Changes to a nanobody against a Deinococcus outer membrane protein

The target is an outer membrane protein beta-barrel domain-containing protein from Deinococcus.

Target sequence: MMNFLRNAALTALLAAGTSAGAASYIGLYSPLIGVQYQQDLDPQSALRFGAGLPLGSVGGESSSFLLSGDAAYLYRLTAGTSSYVPYLGAGLGLTAFTGTNTTLIFNAGVLLGLEYHFTDRLNTAYEFGFGPAWSPESPTVLFAPSFRVGLNYRL

Starting nanobody binder, numbered sequentially rather than by an antibody scheme: QVQLQESGGGLVQAGGSLRVSCAASGRTGIILQTAWFRQAPGKEREFLAAMNGGGGTNYGDSVRGRFTISRDYAKNSVDLQLDGLRPEDTAVYYCAAHVLELDDGWLVLYRYWGQGTQVTVSS

A model of the two together, with the target as the first chain:
Amino acid sequence: MMNFLRNAALTALLAAGTSAGAASYIGLYSPLIGVQYQQDLDPQSALRFGAGLPLGSVGGESSSFLLSGDAAYLYRLTAGTSSYVPYLGAGLGLTAFTGTNTTLIFNAGVLLGLEYHFTDRLNTAYEFGFGPAWSPESPTVLFAPSFRVGLNYRL
Amino acid sequence: QVQLQESGGGLVQAGGSLRVSCAASGRTGIILQTAWFRQAPGKEREFLAAMNGGGGTNYGDSVRGRFTISRDYAKNSVDLQLDGLRPEDTAVYYCAAHVLELDDGWLVLYRYWGQGTQVTVSS
């Protein structure tokens, strides 16, 4: 099970290819309390992976909480020297409501964001997304916006 | 904006059976899980059983083998079959649900409770 997630991430990196010297970043993001990893594929393209806790425990006798993971492809609209770098993207997410039973919520979306580079090593990104959220166990599909603020450090 | 209504409680003799039902109305979201709890006077609320939207089930230790949770698709309800009832099973039985909803454009996970249905087991 854990091997599947590790293997899927490795497969995505290999399939997308990376340029020699392409930057890697580790960071935090909100409003989830999470960590993220971003790997540039070339000056404009990147893959980003995140994991976090979007909500606190939702009560009852048994312990239960939400744990989220996501992956995104990002495409920067400029490769210039500006501190501001707009980007587009597409993302997929999975949230597990855990407890005595595990219920899965999937989401997908298109992304529009803006990177601001404080230094060569430190940037923040403001991102809006929109797309469906669903569970295989329900016929209902909810379309919702999303917001993400990330802080990235170049490794 | 989800309302849960329990039904099917009542008085039964020891060794008897009841079926309690939980119906949801006013839904505008995705129901992720429905669960049954009970609370006897002076005791803490006790988990009995849960069912997710795909039919996966889980049971509390005290009721394993006696209570069965199921979905009634015709009534669009989640039912709990109470078998082999004992006087100590006397309690108010509550239905609860976790629902993912849009609230002011944001996805939010809410937990809703029903009002409860009384189950009384006489000796």
């Amino acid at each position: 099970m854990m091997n599947f997630l590790r293997n899927a991430a490795l497969t995505a990196l290999l399939a997308a290819g990376t340029s020699a010297g392409a930057a890697s970043y580790i960071g935090l993001y909100s409003p989830l309390i999470g960590v993220q990893y971003q790997q540039d594929l070339d000056p404009q393209s990147a893959l980003r992976f995140g994991a976090g806790l979007p909500l606190g425990s939702v009560g009852g006798e048994s312990s239960s909480f939400l744990l989220s993971g996501d992956a995104a492809y990002l495409y920067r609209l400029t490769a210039g020297t500006s501190s501001y770098v707009p980007y587009l993207g597409a993302g997929l997410g999975l949230t597990a409501f855990t407890g005595t039973n595990t219920t899965l919520i999937f989401n997908a979306g298109v992304l529009l964001g803006l990177e601001y580079h404080f230094t060569d090593r430190l940037n923040t990104a403001y991102e809006f997304g929109f797309g469906p959220a669903w569970s295989p166990e329900s016929p209902t599909v909810l379309f919702a916006p999303s917001f993400r603020v990330g802080l990235n450090y170049r490794l | 904006q989800v309302q849960l209504q329990e039904s099917g409680g009542g008085l039964v003799q020891a060794g008897g059976s009841l079926r309690v039902s939980c119906a949801a109305s006013g839904r505008t979201g995705i129901i992720l899980q429905t669960a049954w709890f009970r609370q006897a006077p002076g005791k803490e609320r006790e988990f009995l059983a849960a069912m997710n939207g795909g039919g996966g089930t889980n049971y509390g230790d005290s009721v394993r083998g006696r209570f069965t949770i199921s979905r009634d698709y015709a009534k669009n309800s989640v039912d709990l079959q109470l078998d082999g009832l004992r006087p100590e099973d006397t309690a108010v039985y509550y239905c609860a649900a976790h629902v993912l909803e849009l609230d002011d454009g944001w996805l939010v996970l809410y937990r809703y409770w029903g009002q409860g249905t009384q189950v009384t087991v006489s000796s």

All structures here are computed models of binder and target together, and every outcome is predicted from them rather than measured.

1. Problem: Binder Leu109, in CDR3, rests against target Val58 and Phe97. How does p.Leu109Ile compare with the starting design? Solution: It ranks better and is carried forward. Ile109 keeps both partners and adds target Leu66, while binder Gln33 gains a hydrogen bond to the backbone of target Asn101. Branching closer to the main chain probably fits this hydrophobic patch more closely without altering side-chain size.

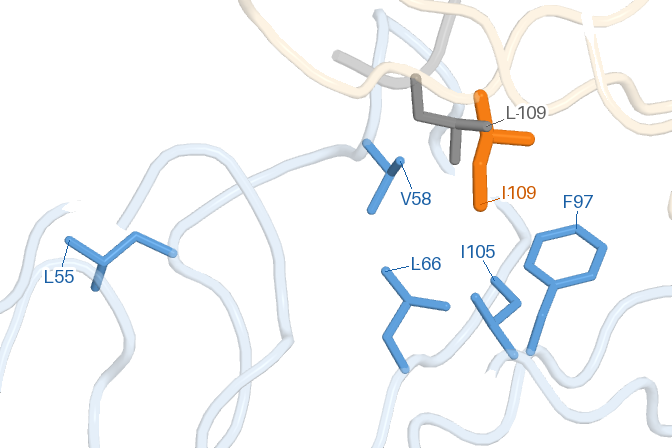
The change p.Leu109Ile, with the old side chain gray, the new one orange, and target residues including Val58, Leu66 and Phe97 blue. The close-ups each come from a single predicted structure, whose polar contacts are dashed; the text goes by what most predictions agree on, which may be fewer bonds.

2. Problem: In the best design so far, CDR3 residue Trp106 has no consistent contact with the target. What does p.Trp106Leu do? Solution: Predicted binding is essentially unchanged, and Trp106 stays. Leucine finds no lasting partner either, which suggests that the large ring contributes little in this pose.

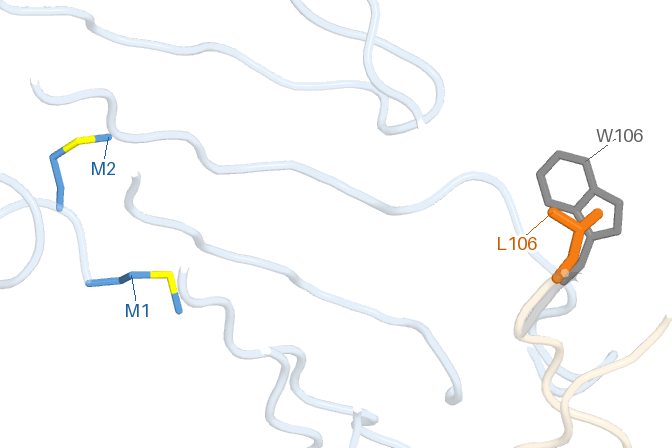
The change p.Trp106Leu, shown with target Met1 and Met2.

3. Problem: Binder Asn52, in CDR2, only grazes target Asn101, Thr102 and Thr103, while binder Leu107, in CDR3, lies against target Leu142 and Ala144. What follows from p.Asn52Tyr with p.Leu107Pro? Solution: The modelled interface improves, and both changes are kept. Tyr52 meets target Phe97, Asn101 and Thr102 and hydrogen-bonds to the backbone of Thr100, while Pro107 retains only target Ala144. The pose shifts, and the backbones of binder Gly29, Gly53 and Thr57 gain hydrogen bonds to target Thr140, Thr103 and Asn101, respectively. Binder Gln33 loses its bonds to target Thr100 and Asn101, and binder Phe47 leaves Thr100. Tyrosine plausibly suits a site where an aromatic ring adjoins a polar loop, but this round cannot divide the credit.

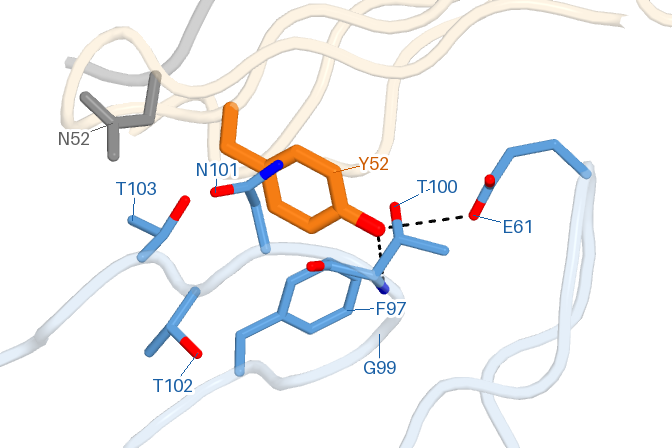
The change p.Asn52Tyr, shown with target Phe97 and Gly99 through Thr103.

4. Problem: In the binder's CDR1, the Gly29 backbone hydrogen-bonds to target Thr140. Binder Leu32 touches target Phe97 and Ile105 and bonds through its backbone to Thr103. How do p.Gly29Ala and p.Leu32Ile fare together? Solution: The pair is predicted to weaken binding and is dropped. Ile32 keeps leucine's partners and also leans on target Thr103, but Ala29 loses the bond to target Thr140. The added methyl group may disturb that close approach, although a cost from isoleucine cannot be excluded.

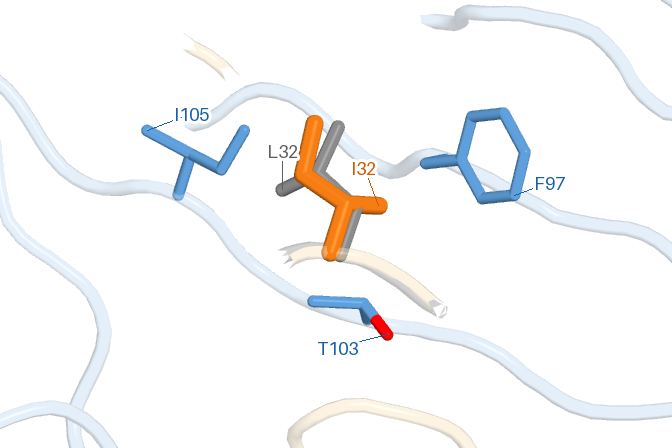
The change p.Leu32Ile, shown with target Phe97, Thr103 and Ile105.

5. Problem: In the binder's CDR3, Tyr110 has no stable target partner, and Arg111 merely brushes target Gly59 and Gly60. What is the effect of p.Tyr110Lys with p.Arg111Lys? Solution: Predicted binding is improved, and this becomes the best design so far. Lys110 makes no lasting contact, and Lys111 lightly touches target Glu61. Attraction to that acidic residue is conceivable, but such sparse contacts do not explain the gain.

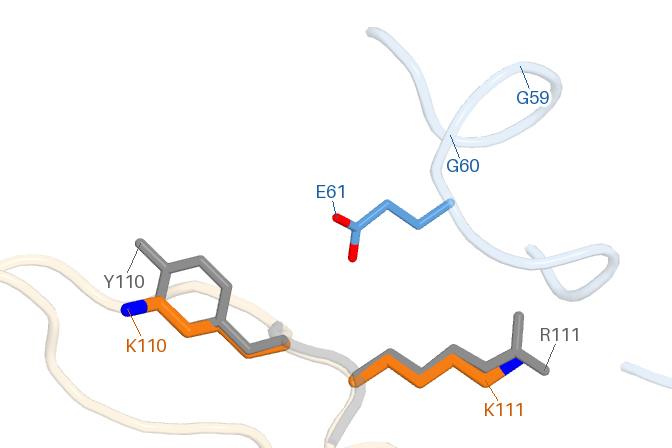
The changes p.Arg111Lys and p.Tyr110Lys, shown with target Gly59, Gly60 and Glu61.

6. Problem: Binder Tyr52 contacts target Phe97, Asn101 and Thr102 and bonds to the Thr100 backbone. Its CDR2 neighbour Gly54 skims target Thr102, Thr103 and Glu137. What happens with p.Tyr52Phe and p.Gly54Asp? Solution: The design ranks worse, so neither is kept. Phe52 preserves the ring contacts but, lacking a hydroxyl, loses the hydrogen bond. Asp54 gains contact and hydrogen bonds with target Thr102, and binder Ile109 touches target Val58. The missing hydroxyl, the loss of glycine's flexibility, or both may outweigh these additions.

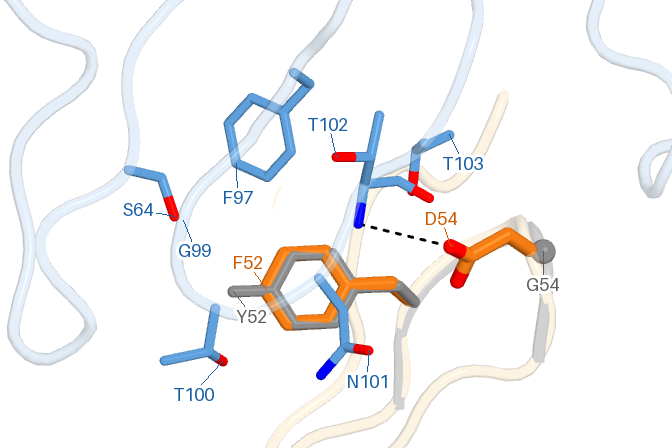
The changes p.Tyr52Phe and p.Gly54Asp, shown with target Phe97 and Gly99 through Thr103.

7. Problem: The backbone of binder Gly53 hydrogen-bonds to target Thr103, and binder Gly54 sits at the fringe of target Thr102, Thr103 and Glu137. How does CDR2 respond to p.Gly53Ser with p.Gly54Lys? Solution: The modelled interface deteriorates sharply, and both glycines stay. Ser53 bonds to target Ser135 in place of Thr103, while Lys54 lies against target Glu137 and bonds to it through its backbone. Binder Tyr52 loses its bond to target Thr100. Side chains here probably reshape the loop and unsettle its existing contacts.

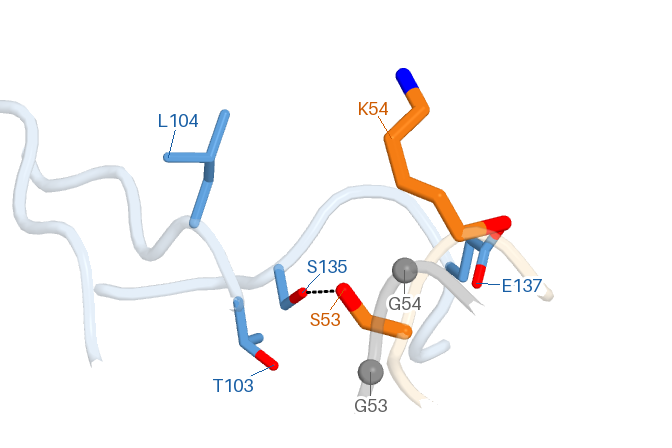
The changes p.Gly53Ser and p.Gly54Lys, shown with target Thr103, Ser135 and Glu137.

8. Problem: In the binder's CDR3, Glu101 makes glancing contact with target Leu142, as Gly105 does with target Pro145. What do p.Glu101Leu and p.Gly105Ser do? Solution: They are predicted to be harmless but bring no clear gain, and are not adopted. Both new residues remain just as loosely engaged. Leucine could suit a hydrophobic neighbour, but apparently does not come close enough to benefit.

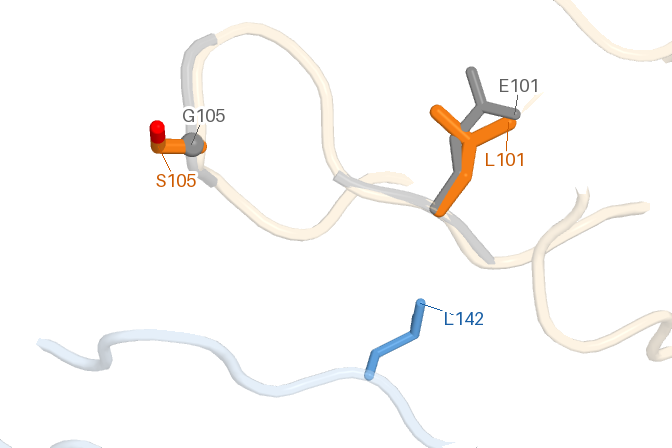
The changes p.Glu101Leu and p.Gly105Ser, shown with target Leu142.

9. Problem: Binder Gly53 engages target Thr103 through a backbone hydrogen bond. How does p.Gly53Glu fare alone? Solution: Predicted binding is reduced, and the change is discarded. Glu53 keeps that bond, lies against target Thr103, Glu137 and Ser138, and bonds to the Ser138 backbone. These extra contacts do not account for the decline. Repulsion from target Glu137 may contribute, while a need for glycine's backbone freedom would also fit the serine variant in round 7.

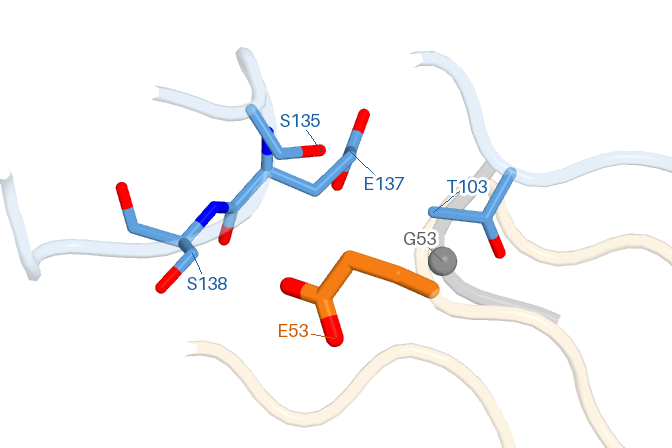
The change p.Gly53Glu, shown with target Thr103, Glu137 and Ser138.

10. Problem: Binder Tyr52 spans target Phe97, Asn101 and Thr102 and bonds to the Thr100 backbone. What is the result of p.Tyr52Thr? Solution: It ranks far worse than the best design so far, which stands. Thr52 reaches only target Asn101. Binder Gly29 and Gly53 lose their bonds to target Thr140 and Thr103, although binder Gln33 gains one to target Thr100. A hydroxyl on a short side chain seems insufficient: tyrosine's ring probably both fills the site and supports the wider pose.

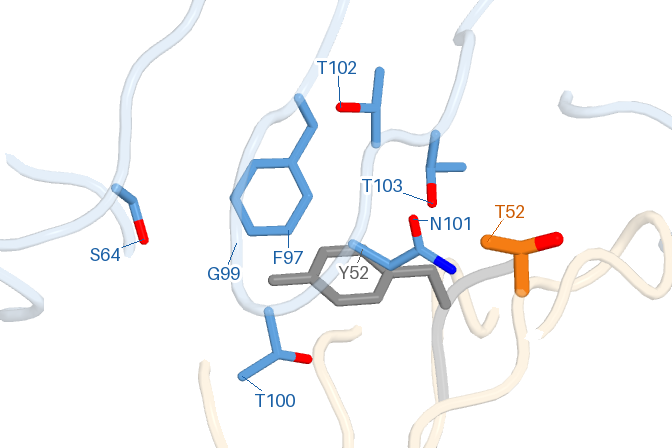
The change p.Tyr52Thr, shown with target Phe97 and Gly99 through Thr103.

11. Problem: Binder Gln33, in CDR1, touches target Phe97, which binder Tyr52 also contacts along with target Thr100 through Thr102. What comes of p.Gln33Arg with p.Tyr52Asp? Solution: The combination is predicted to be harmful and is set aside. Arg33 keeps target Phe97 and hydrogen-bonds to target Ser64 and the backbones of Thr98 and Asn101. Asp52 holds only target Asn101 and Thr102, and a backbone bond to Asn101 passes from binder Thr57 to Gly56. The new polar contacts apparently cannot make up for the lost tyrosine.

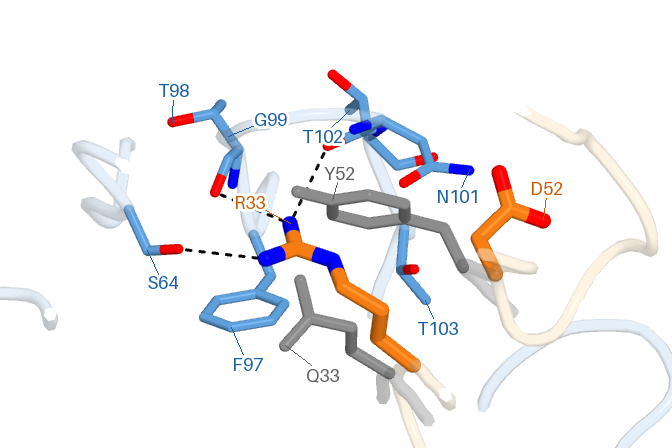
The changes p.Tyr52Asp and p.Gln33Arg, shown with target Ser64, Phe97, Thr98 and Asn101.

12. Problem: Binder Gly56, in CDR2, scarcely reaches target Asn101, while binder Leu100, in CDR3, sits against target Ile105 and Leu142. How do p.Gly56Leu and p.Leu100Ile fare? Solution: Predicted binding is greatly reduced, and neither is retained. Leu56 now rests on target Asn101, and Ile100 keeps both hydrophobic partners. The contacts leave this large drop unexplained, though strain from replacing a loop glycine or moving a side-chain branch is possible.

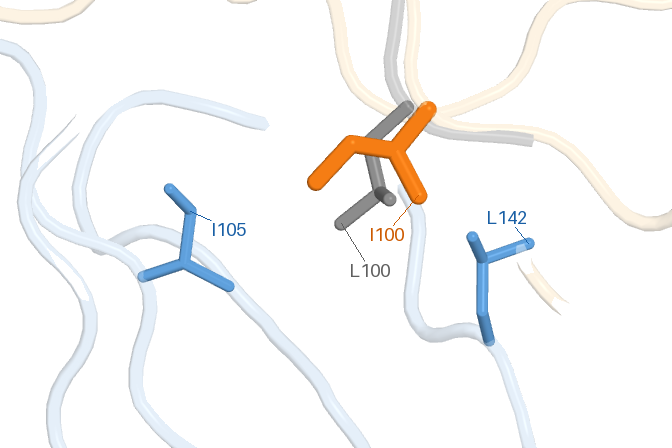
The change p.Leu100Ile, shown with target Ile105 and Leu142.

13. Problem: Binder Tyr52 and CDR3 residue His98 both touch target Phe97, and the tyrosine also engages target Thr100 through Thr102. What follows from p.Tyr52Ser with p.His98Phe? Solution: The modelled interface deteriorates markedly, and the pair is rejected. Phe98 adds target Val58 and Glu61, but Ser52 only grazes target Asn101 through Thr103. Binder Gly29, Gly53 and Thr57 lose their backbone bonds, while binder Gln33, Gly56 and Asn58 gain bonds to target Thr100 or Asn101. The resemblance to round 10 suggests that losing tyrosine is the main cost.

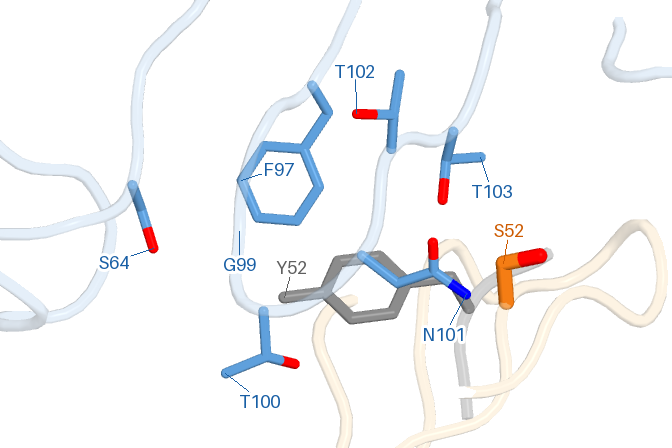
The change p.Tyr52Ser, shown with target Phe97 and Gly99 through Thr103.

14. Problem: Binder Val108, in CDR3, has no persistent contact with the target. What does p.Val108Gly do? Solution: Predicted binding is about unchanged, so valine remains. Glycine makes no regular contact either, suggesting that the interface depends little on this side chain.

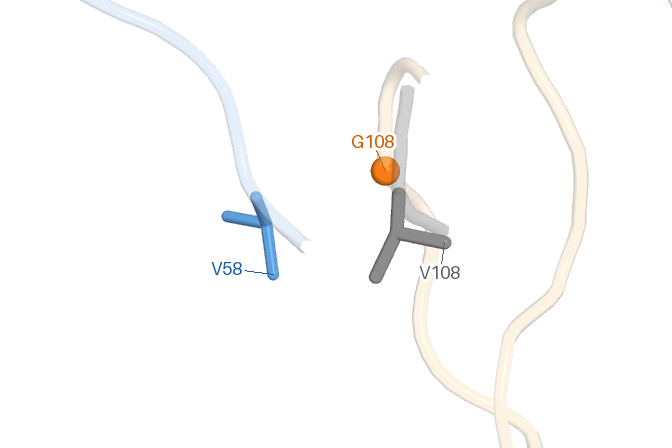
The change p.Val108Gly, shown with target Val58.

15. Problem: Binder Gly54 makes only faint contact with target Thr102, Thr103 and Glu137. What is the effect of p.Gly54Tyr alone? Solution: It is predicted to weaken binding greatly and is not kept. Tyr54 lies against target Pro136 and Glu137, and binder Leu102 and Ile109 pick up target Leu142 and Val58, respectively. However, binder Tyr52 loses target Phe97 and Thr102, and binder Gly29 loses its bond to target Thr140. Together with the aspartate and lysine variants, this suggests that a side chain here interferes with how CDR2 settles.

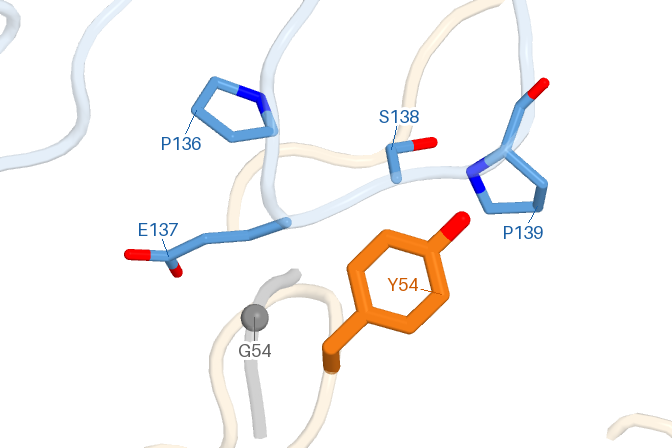
The change p.Gly54Tyr, with the old binder laid onto the new pose beside target Pro136 through Pro139.

16. Problem: Binder Leu32 contacts target Phe97, Thr103 and Ile105, and binder Asn58, in CDR2, rests on target Thr100. What happens with p.Leu32Ile and p.Asn58Phe? Solution: The design ranks far worse and is dropped. Ile32 keeps its backbone bond to target Thr103 but loses Ile105, while Phe58 still touches only target Thr100. Binder Tyr52 loses its hydrogen bond, and binder His98 trades target Phe97 for Val58. A bulky ring may disturb the polar target loop, but isoleucine, also present in round 4, could share responsibility.

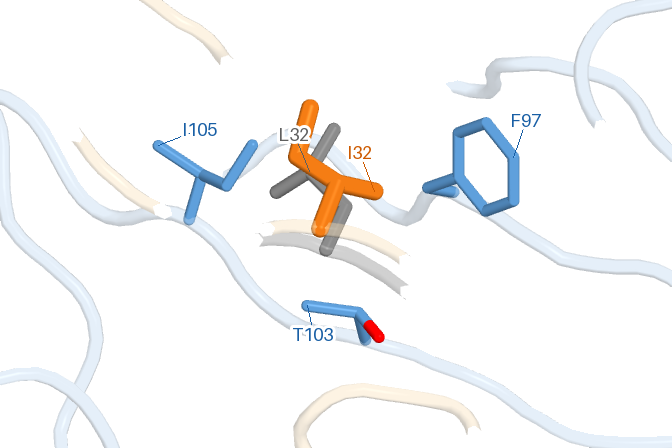
The change p.Leu32Ile, shown with target Phe97, Thr103 and Ile105.

17. Problem: Binder Tyr52 bonds to the backbone of target Thr100 and touches Phe97, Asn101 and Thr102, while binder Asn58 also meets Thr100. How do p.Tyr52Arg and p.Asn58Glu fare? Solution: They are predicted to be very harmful and are not carried forward. Arg52 touches target Asn101 and bonds to the Thr102 backbone but misses Phe97. Glu58 adds a hydrogen bond to target Thr100, and binder Leu102 gains target Leu142, yet binder Gly29 and Thr57 lose their backbone bonds. Arginine's length seemingly cannot substitute for tyrosine's shape, though the glutamate's effect is not isolated.

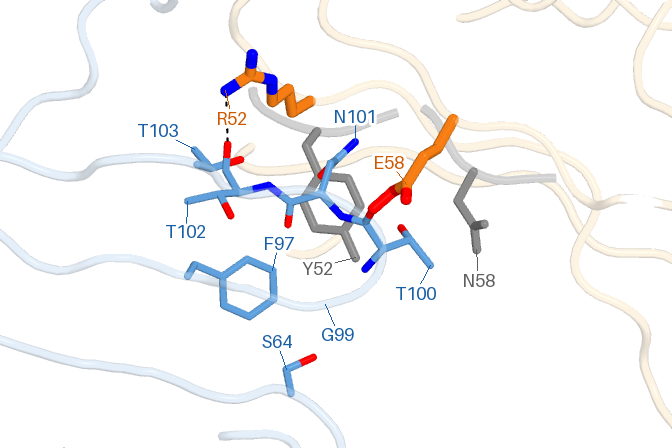
The changes p.Tyr52Arg and p.Asn58Glu, shown with target Phe97 and Gly99 through Thr103.

The best design overall comes from round 5 and carries p.Asn52Tyr, p.Leu107Pro, p.Leu109Ile, p.Tyr110Lys and p.Arg111Lys. It ranks far better than the start, and its interface is modelled with confidence.

Final sequence: QVQLQESGGGLVQAGGSLRVSCAASGRTGIILQTAWFRQAPGKEREFLAAMYGGGGTNYGDSVRGRFTISRDYAKNSVDLQLDGLRPEDTAVYYCAAHVLELDDGWPVIKKYWGQGTQVTVSS

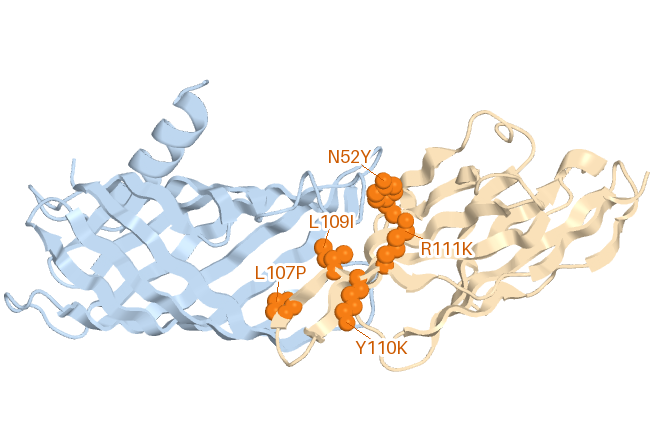
The whole final complex, with the target pale blue, the binder pale orange, and side chains that differ from the start as orange spheres.

The predictions favor a binder that surrounds target Phe97 and hydrogen-bonds along target Thr100 through Thr103. Tyrosine at binder position 52 does both, and every design replacing it ranks lower. Binder Leu32, Gln33 and His98 also meet that target ring, while binder Thr57 and Asn58 hold the adjoining loop. Glycine is favored at binder positions 53 and 54, and more tentatively at 29 and 56, which are changed only in pairs.

On the target's hydrophobic strands, the models favor nonpolar partners, most clearly binder Ile109 against target Leu66. Binder Ile30 and Leu100 share target Leu142, and binder Leu102 and Pro107 share target Ala144. Binder Trp106 lies along target Pro145 through Phe147 in the final model, although it appears replaceable in an earlier pose. The binder's lysines at 110 and 111 are favored as a pair for unclear reasons, while positions 101, 105 and 108 tolerate the changes tried. The predictions argue against removing Tyr52, adding side chains at the CDR2 glycines, or gaining local contacts at the expense of the backbone hydrogen bonds that appear to hold the pose.